Substitutions in a minibinder against a COX assembly mitochondrial protein

The target is the COX assembly mitochondrial protein from Trichomonascaceae.

Target sequence: MSSTPATAHTNLSSETSSTTATSASSGRKVPAWMLAPYEEKEVRARCQEQADRMCADKFLAFGRCSEKNQLLFSWKCAEQKKAMIDCVAYWGSTEKFEEVQDRYITEKQEKLRKEGRL

Starting binder sequence: QRRRRRKRRRFREEFFILFFAAKDEELFETLLKILMRALFSIVMKARENGEDPDEVIEDFDDAIFEFFIVFLLAKKKQ

A model of the two together, with the target as the first chain:
Amino acid sequence: MSSTPATAHTNLSSETSSTTATSASSGRKVPAWMLAPYEEKEVRARCQEQADRMCADKFLAFGRCSEKNQLLFSWKCAEQKKAMIDCVAYWGSTEKFEEVQDRYITEKQEKLRKEGRL
Amino acid sequence: QRRRRRKRRRFREEFFILFFAAKDEELFETLLKILMRALFSIVMKARENGEDPDEVIEDFDDAIFEFFIVFLLAKKKQ
Repeated sequence: MSSTPATAHTNLSSETSSTTATSASSGRKVPAWMLAPYEEKEVRARCQEQADRMCADKFLAFGRCSEKNQLLFSWKCAEQKKAMIDCVAYWGSTEKFEEVQDRYITEKQEKLRKEGRL
Repeated sequence: QRRRRRKRRRFREEFFILFFAAKDEELFETLLKILMRALFSIVMKARENGEDPDEVIEDFDDAIFEFFIVFLLAKKKQ
């Protein structure tokens, strides 16, 4: 009787961006994969910021462990090191990078629509 | 190998000077962000090269070691 939260079932299926996501495939505007170099740097910076936020606690745990164990940190803090590395690998994965990239492209297209340039 | 140790000593001395300028929670957080940036760069490089993360373990260890040495020297100064 302690787990009956099925309320999140109805909210996720109505958020399809199928109409906006396919506008890039129409080919009239810059496709998603043709970002300018400065935009690619922005996407990479956003991915870096996301990883920083999501992994901050693991980095703090490693830092505190290293402070406590000093020169012995390499084997005394191995668990914290692995957690830190695994977190960075997860948020730096191709999947997470592409999520940030898609979000950036969506924001760019919305901005252009709002300015009447679409 | 002996020249590698000279490079590491000079690197530590430069970070040592930075520690004198900022030696509180802000310094600790800044050093952690630098480490995060280094580790993230290693992951992105491995992804671009199609390398297994296990293939770059030594690069992670090098970055973590440099961070720890700088951090330890910074704390020991106080």

All structures and binding outcomes here are computed, and none has been checked by experiment.

What happens with phenylalanine in place of the binder's Val43, which rests against target Val88 and Gly92? The mutant is predicted to bind worse than the starting design, which remains the incumbent, the best design so far. The ring touches target Ala89 and Gly92 but leaves Val88. Probably the helices approach too closely here to seat so large a side chain.

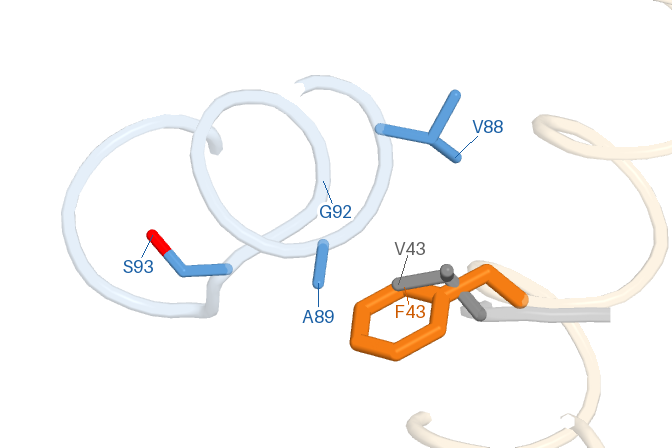
Phenylalanine in place of Val43 near target Val88, Ala89 and Gly92, with the old side chain gray, the new one orange and target residues blue. Each close-up shows one of several predicted models, with close polar atoms joined by dashes; the description keeps to bonds found in a majority of the models.

Phe40, in the binder's second helix, spans target Cys47, Gln48, Ala51, Val88 and Gly92. How does leucine fare in its place? Predicted affinity is lower. Leucine keeps target Gln48, Ala51 and Val88 but misses Cys47 and Gly92, suggesting that hydrophobicity alone is insufficient and the broad ring fills this site better.

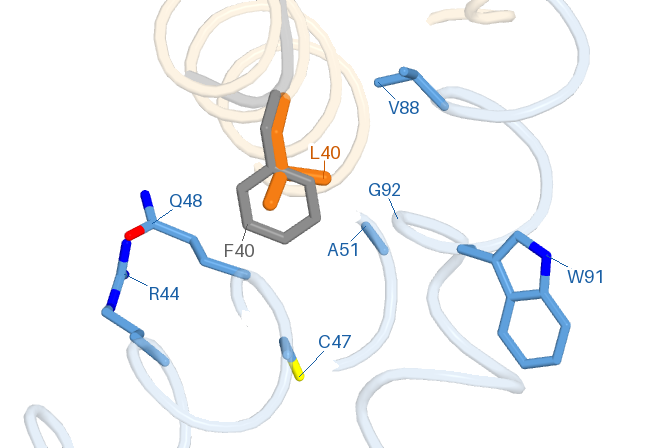
Leucine in place of Phe40, with target Cys47, Gln48, Ala51, Val88 and Gly92.

What does alanine do in place of Phe60, a residue of the binder's third helix that leans on target Ile85? The substitution is predicted to be neutral, and the incumbent stays. Alanine hardly reaches Ile85, but binder Ile57 now meets it, which may make up for the missing ring.

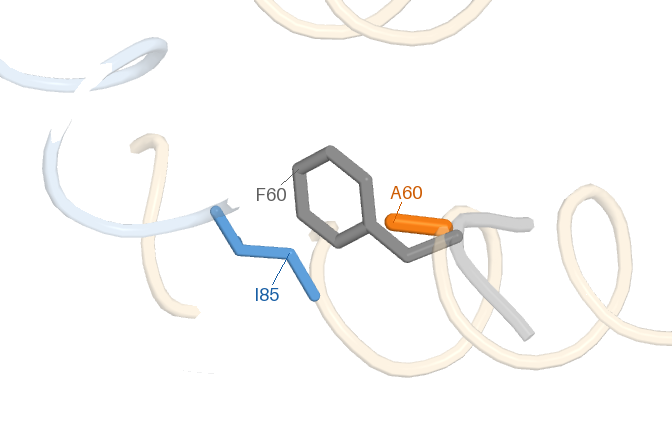
Alanine in place of Phe60, beside target Ile85.

Binder Phe40 covers the target patch around Ala51 and Val88, while binder Arg47 lies against target Thr94 and Phe97. What follows from tyrosine in place of Phe40 together with phenylalanine in place of Arg47? The pair is predicted to be deleterious. The model finds no reliable arrangement for this complex, so there are no new contacts to interpret. Burying a hydroxyl or replacing a flexible charged side chain could each be costly, but their effects cannot be separated.

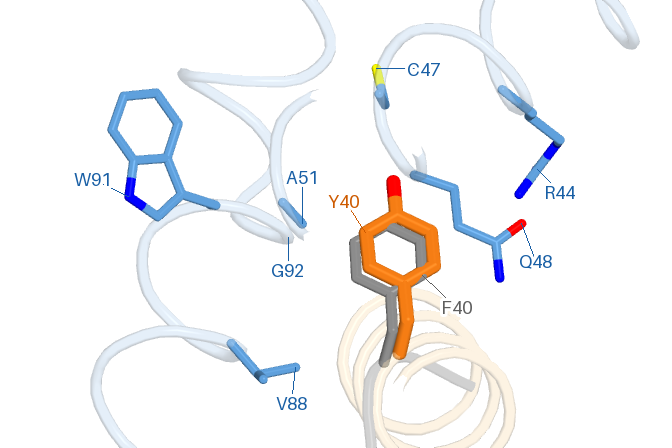
Tyrosine in place of Phe40, with target Cys47, Gln48, Ala51, Val88 and Gly92.

Lys33, in the binder's second helix, only grazes target Asp52. What is the effect of phenylalanine in its place? This mutant is predicted to bind worse. The ring settles against Asp52, and among other rearrangements binder Leu35 loses target Phe62 and Met84. A nonpolar ring is probably a poorer neighbor for a carboxylate than a positive lysine is.

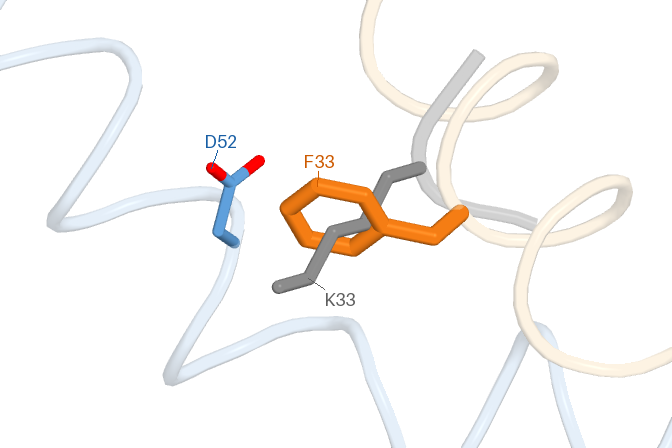
Phenylalanine in place of Lys33, beside target Asp52.

How does tyrosine perform in place of Glu25, a binder loop residue that forms a salt bridge with target Arg64? Predicted affinity falls below the incumbent's. Tyrosine finds no lasting partner, and binder Leu32 and Met36 lose target Phe59 and Ala51, respectively. The charge pair may help position the neighboring helix in this design.

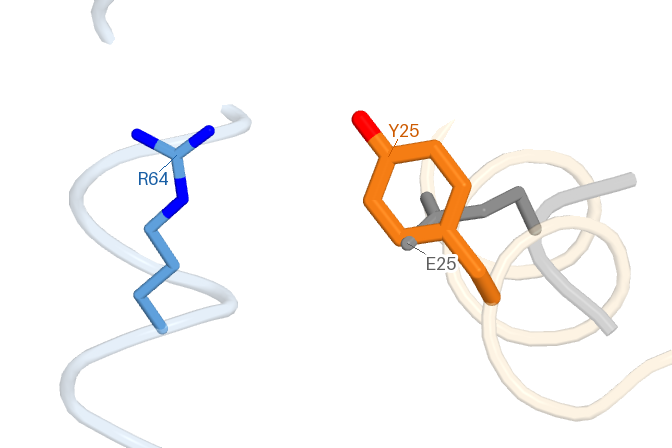
Tyrosine in place of Glu25, with target Arg64.

Binder Arg37 touches target Gln48 from the second helix, whereas binder Ile69, in the third, has no stable target contact. What comes of lysine in place of Arg37 and glutamine in place of Ile69? The combination is predicted to be beneficial, and this mutant becomes the incumbent. Lysine keeps the Gln48 contact, glutamine stays off the target, and binder Met44 gains target Arg44. A polar residue may suit position 69 better, but the contacts explain little and neither substitution can take the credit alone.

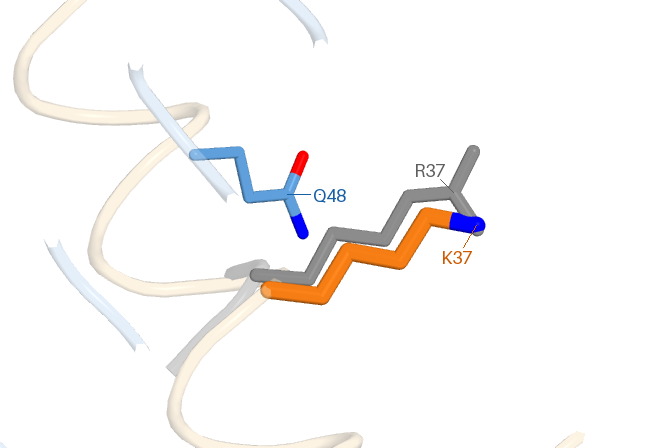
Lysine in place of Arg37, beside target Gln48.

What about alanine in place of Lys37 and tyrosine in place of Phe60, binder residues that touch target Gln48 and Ile85, respectively? The mutant is predicted to bind worse than the new incumbent. Alanine scarcely meets Gln48, tyrosine holds no steady contact, and the binder shifts, bringing its Asp54 near target Asp86. Repulsion between these acids may contribute, as may lost packing at binder Phe28 and Leu32, though which substitution causes the shift is unresolved.

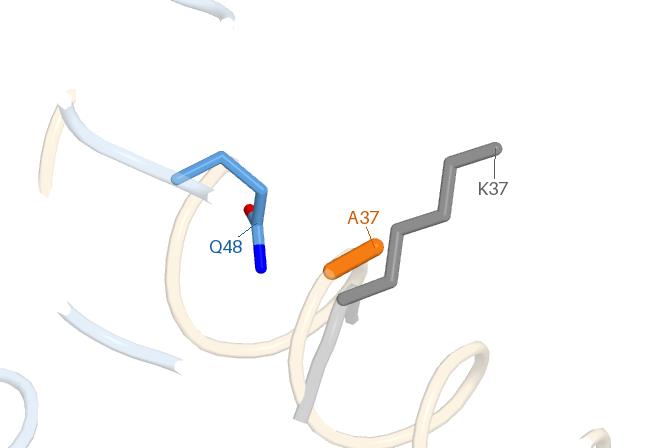
Alanine in place of Lys37, with target Gln48.

Ile64, in the binder's third helix, nestles among target Phe62, Lys81, Met84 and Ile85. What does threonine do in its place? It is predicted to be deleterious. Threonine makes no persistent contact, and binder Phe68 loses target Gln70 and Leu71. A smaller, more polar side chain seems ill suited to this largely hydrophobic pocket.

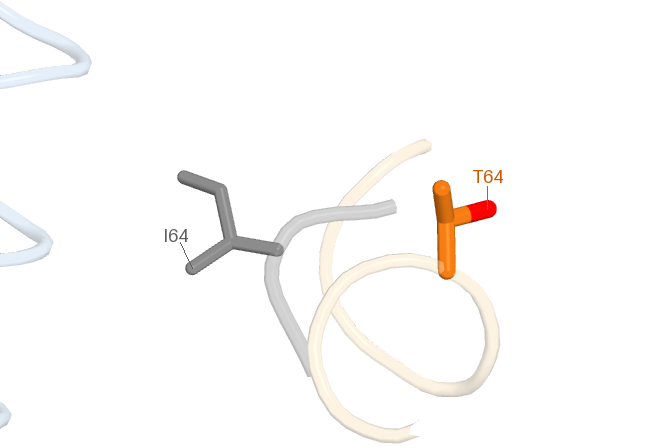
Threonine in place of Ile64, with the old binder laid onto the new pose and no target residue near enough to draw.

What is the result of serine in place of Asp61, which forms a salt bridge from the binder's third helix to target Lys81? Predicted affinity is far lower. Serine only brushes target Lys81 and Ile85, the binder moves, and its Pro53 and Phe60 come away from target Ala89 and Ile85. The charge pair likely holds this helix in register, which a short neutral side chain would struggle to do.

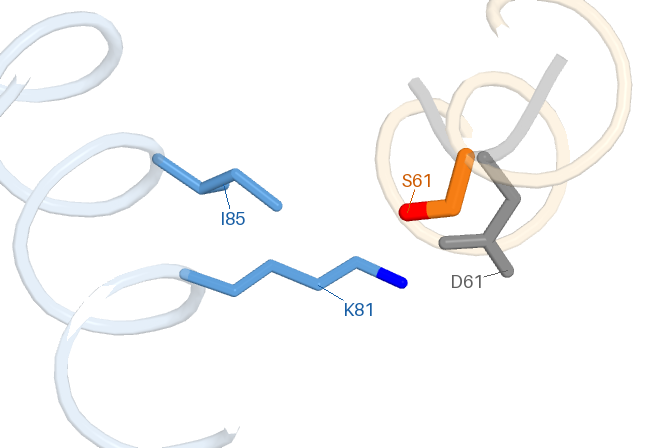
Serine in place of Asp61, with target Lys81 and Ile85.

Arg47, late in the binder's second helix, lies along target Thr94 and Phe97. How does valine compare in its place? The mutant is predicted to bind far worse. Valine barely reaches Thr94 and loses Phe97, while binder Met44 parts from target Arg44. Length probably matters here, since arginine offers an extended packing surface as well as a charge.

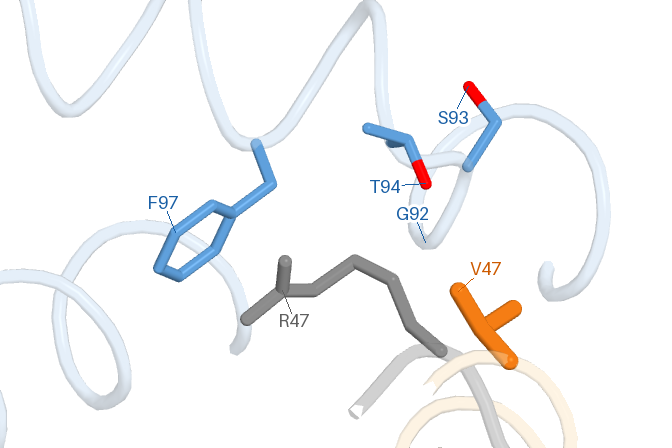
Valine in place of Arg47, with target Gly92, Ser93, Thr94 and Phe97.

The adjacent binder residue, Glu48, makes a salt bridge with target Arg44. What happens with glutamine in its place? The change is predicted to be neutral and is not carried forward. Glutamine has no regular target partner, so this bridge appears dispensable, perhaps because water competes effectively for both charges.

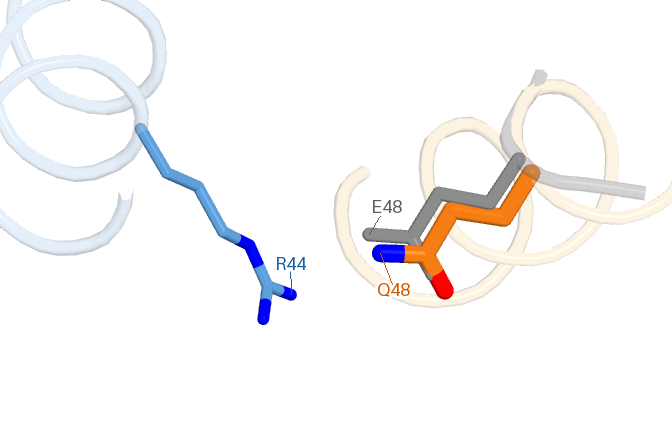
Glutamine in place of Glu48, with target Arg44.

Binder Glu48 pairs with target Arg44, and binder Phe68, in the third helix, touches target Gln70, Leu71 and Phe73. What follows from glycine in place of Glu48 and proline in place of Phe68? Predicted affinity is lower. Neither new residue keeps a stable contact, the pose changes, and binder Ile64 loses target Phe62. Glycine and proline both tend to destabilize helices, and proline is the likelier culprit given that the Glu48 bridge seemed dispensable, but this mutant does not isolate it.

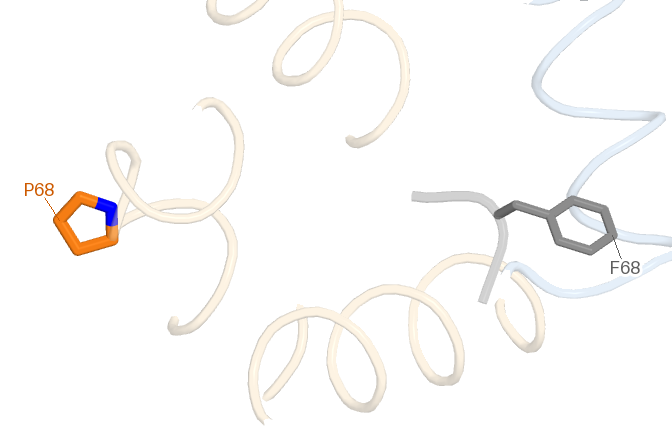
Proline in place of Phe68, with the old binder laid onto the new pose and no target residue near enough to draw.

How does the binder fare with valine in place of Phe68, whose ring meets target Gln70, Leu71 and Phe73? It is predicted to bind better, and Val68 joins the incumbent. Valine touches target Phe62 and Phe73, while binder Phe65 gains target Phe73 and binder Leu72 gains target Leu71, although binder Glu48 loses its salt bridge. A compact hydrophobic residue may let its neighbors settle closer to the target.

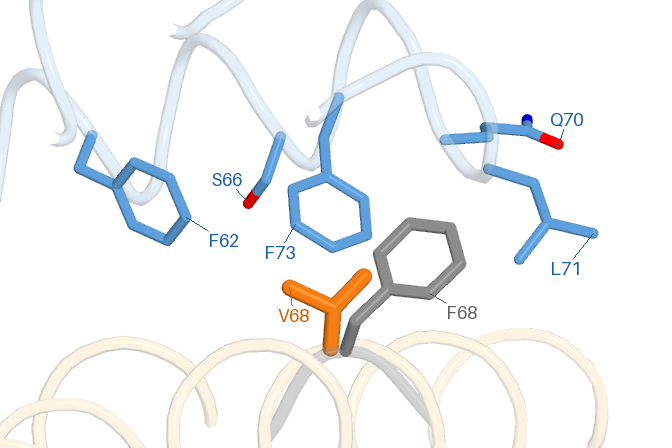
Valine in place of Phe68, with target Phe62, Ser66, Gln70, Leu71 and Phe73.

Met36, in the binder's second helix, sits against target Ala51, Asp52 and Phe59. What does arginine do in its place? Predicted affinity is about the same, so methionine stays. Arginine keeps Phe59 and forms a salt bridge with Asp52, but gives up Ala51, and binder Phe40 loses target Val88. The new charge pair and the lost packing may roughly cancel.

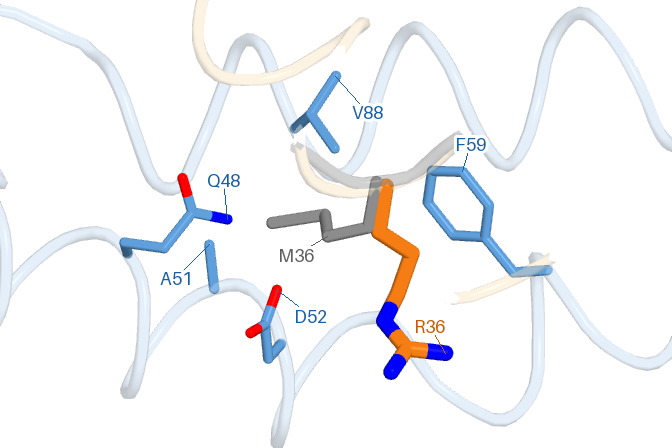
Arginine in place of Met36, with target Ala51, Asp52 and Phe59.

What is the effect of leucine in place of Lys75, which lies against target Glu67 and forms a salt bridge with it from late in the binder's third helix? The substitution is predicted to be beneficial and enters the incumbent. Leucine still touches Glu67, and binder Leu32 and Phe71 both gain target Gly63, though binder Phe67 leaves target Phe62 and binder Phe71 leaves target Glu67. Closer packing around the glycine, perhaps helped by leucine's preference for helices, may outweigh the lost charge pair.

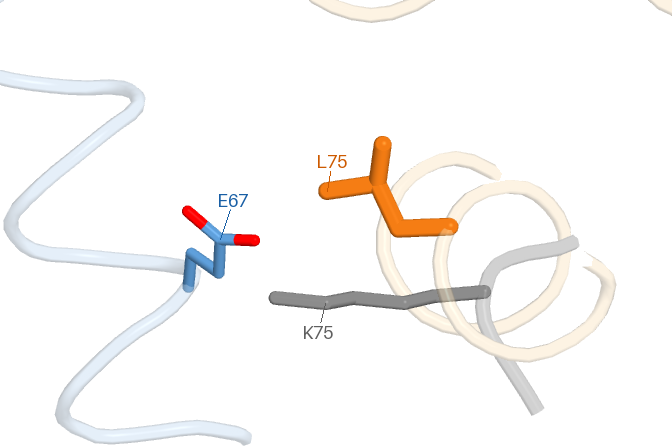
Leucine in place of Lys75, beside target Glu67.

Binder Phe65 now rests on target Phe73. What comes of aspartate in its place? The mutant is predicted to bind worse. Aspartate still touches Phe73 and adds a salt bridge to target Lys81, but binder Phe60 loses target Ile85 and binder Ile64 loses target Phe62. Because Lys81 already pairs with binder Asp61, another acid may add too little to repay the lost hydrophobic packing.

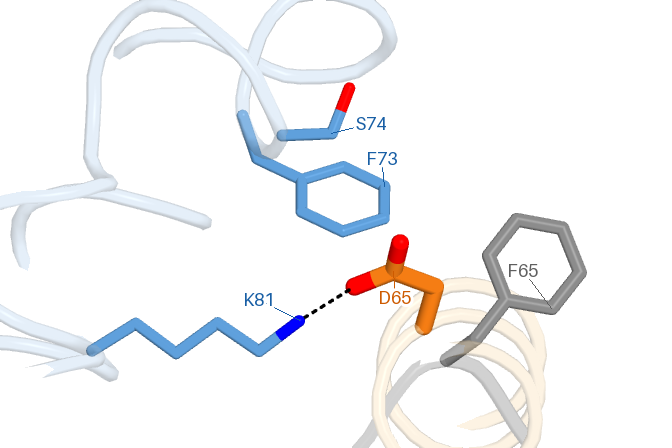
Aspartate in place of Phe65, with target Phe73, Ser74 and Lys81.

What happens with aspartate in place of Glu55, which sits early in the binder's third helix without any steady target contact? Predicted affinity is far lower. Aspartate also stays off the target, yet binder Leu32 and Pro53 lose target Gly63 and Ala89, and a salt bridge that the incumbent makes between binder Lys33 and target Asp52 disappears. Aspartate's weaker helix preference might play a part, but no direct contact accounts for so large an effect.

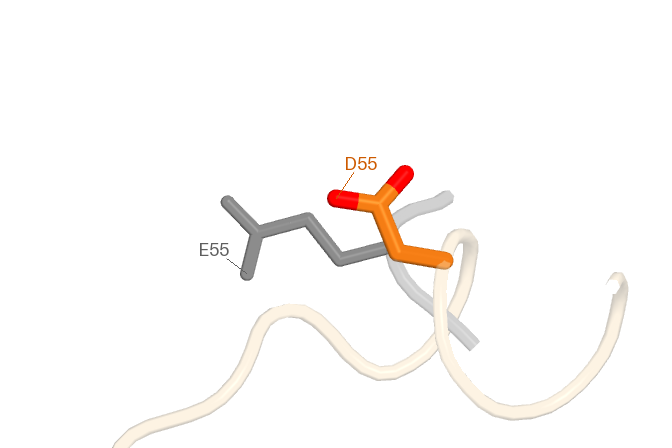
Aspartate in place of Glu55, with no target residue near enough to draw.

With Val68 and Leu75 in the binder, what does threonine do in place of Ile64, still surrounded by target Phe62, Lys81, Met84 and Ile85? It is predicted to be deleterious in this setting too. Threonine now holds target Phe62 and Lys81 but misses Met84 and Ile85. Both mutants at this position suggest that the pocket favors isoleucine's greater nonpolar bulk.

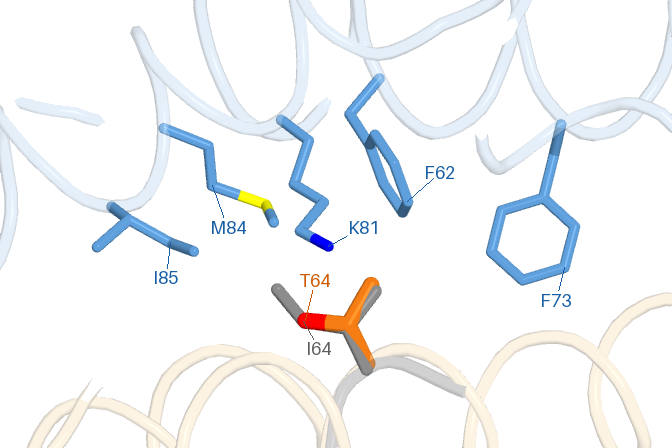
Threonine in place of Ile64, with target Phe62, Phe73, Lys81, Met84 and Ile85.

The best design overall carries lysine in place of Arg37, valine in place of Phe68, glutamine in place of Ile69 and leucine in place of Lys75. It is predicted to bind far better than the starting design, and its interface is modeled with confidence.

Final binder sequence: QRRRRRKRRRFREEFFILFFAAKDEELFETLLKILMKALFSIVMKARENGEDPDEVIEDFDDAIFEFVQVFLLALKKQ

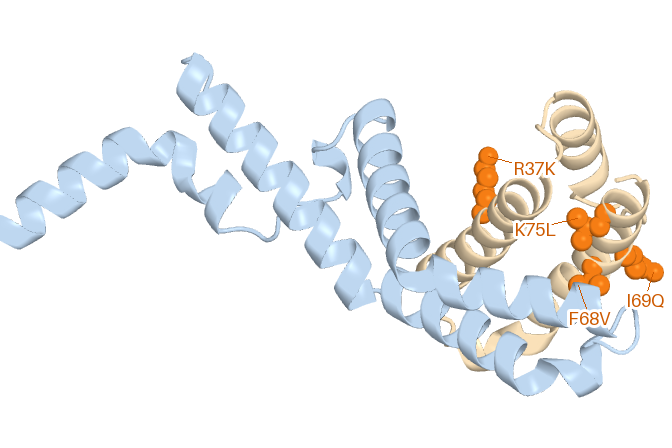
The whole final complex, with the target pale blue, the binder pale orange and the side chains that differ from the start as orange spheres.

What, then, does this target want from a binder? The predictions favor a mostly hydrophobic face built from two helices. On the binder's second helix, Phe28, Leu32, Leu35, Met36 and Leu39 cover the target surface around Phe59, Leu60, Phe62 and Met84. Farther along, the preference is for phenylalanine at binder position 40, a small side chain such as valine at 43 opposite target Gly92, and a long arginine at 47 reaching target Thr94 and Phe97.

On the binder's third helix, the predictions favor aspartate at 61 to pair with target Lys81, isoleucine at 64 to fill the neighboring pocket, phenylalanine at 65 and compact valine at 68 against target Phe73, and leucine at 75 against target Glu67. Salt bridges differ in predicted worth: removing the one at binder position 61 is very costly, whereas the one at 48 can go, the one at 75 is better traded for leucine, and adding one at 36 or 65 brings no net gain. Binder position 60 tolerates alanine.

The predictions disfavor aromatic rings at binder positions 25, 33 and 43, shorter side chains at 40 and 47, polar replacements at 64 and 65, and probably residues that weaken the helices. They also favor keeping glutamate over aspartate at binder position 55, even though it makes no steady contact with the target.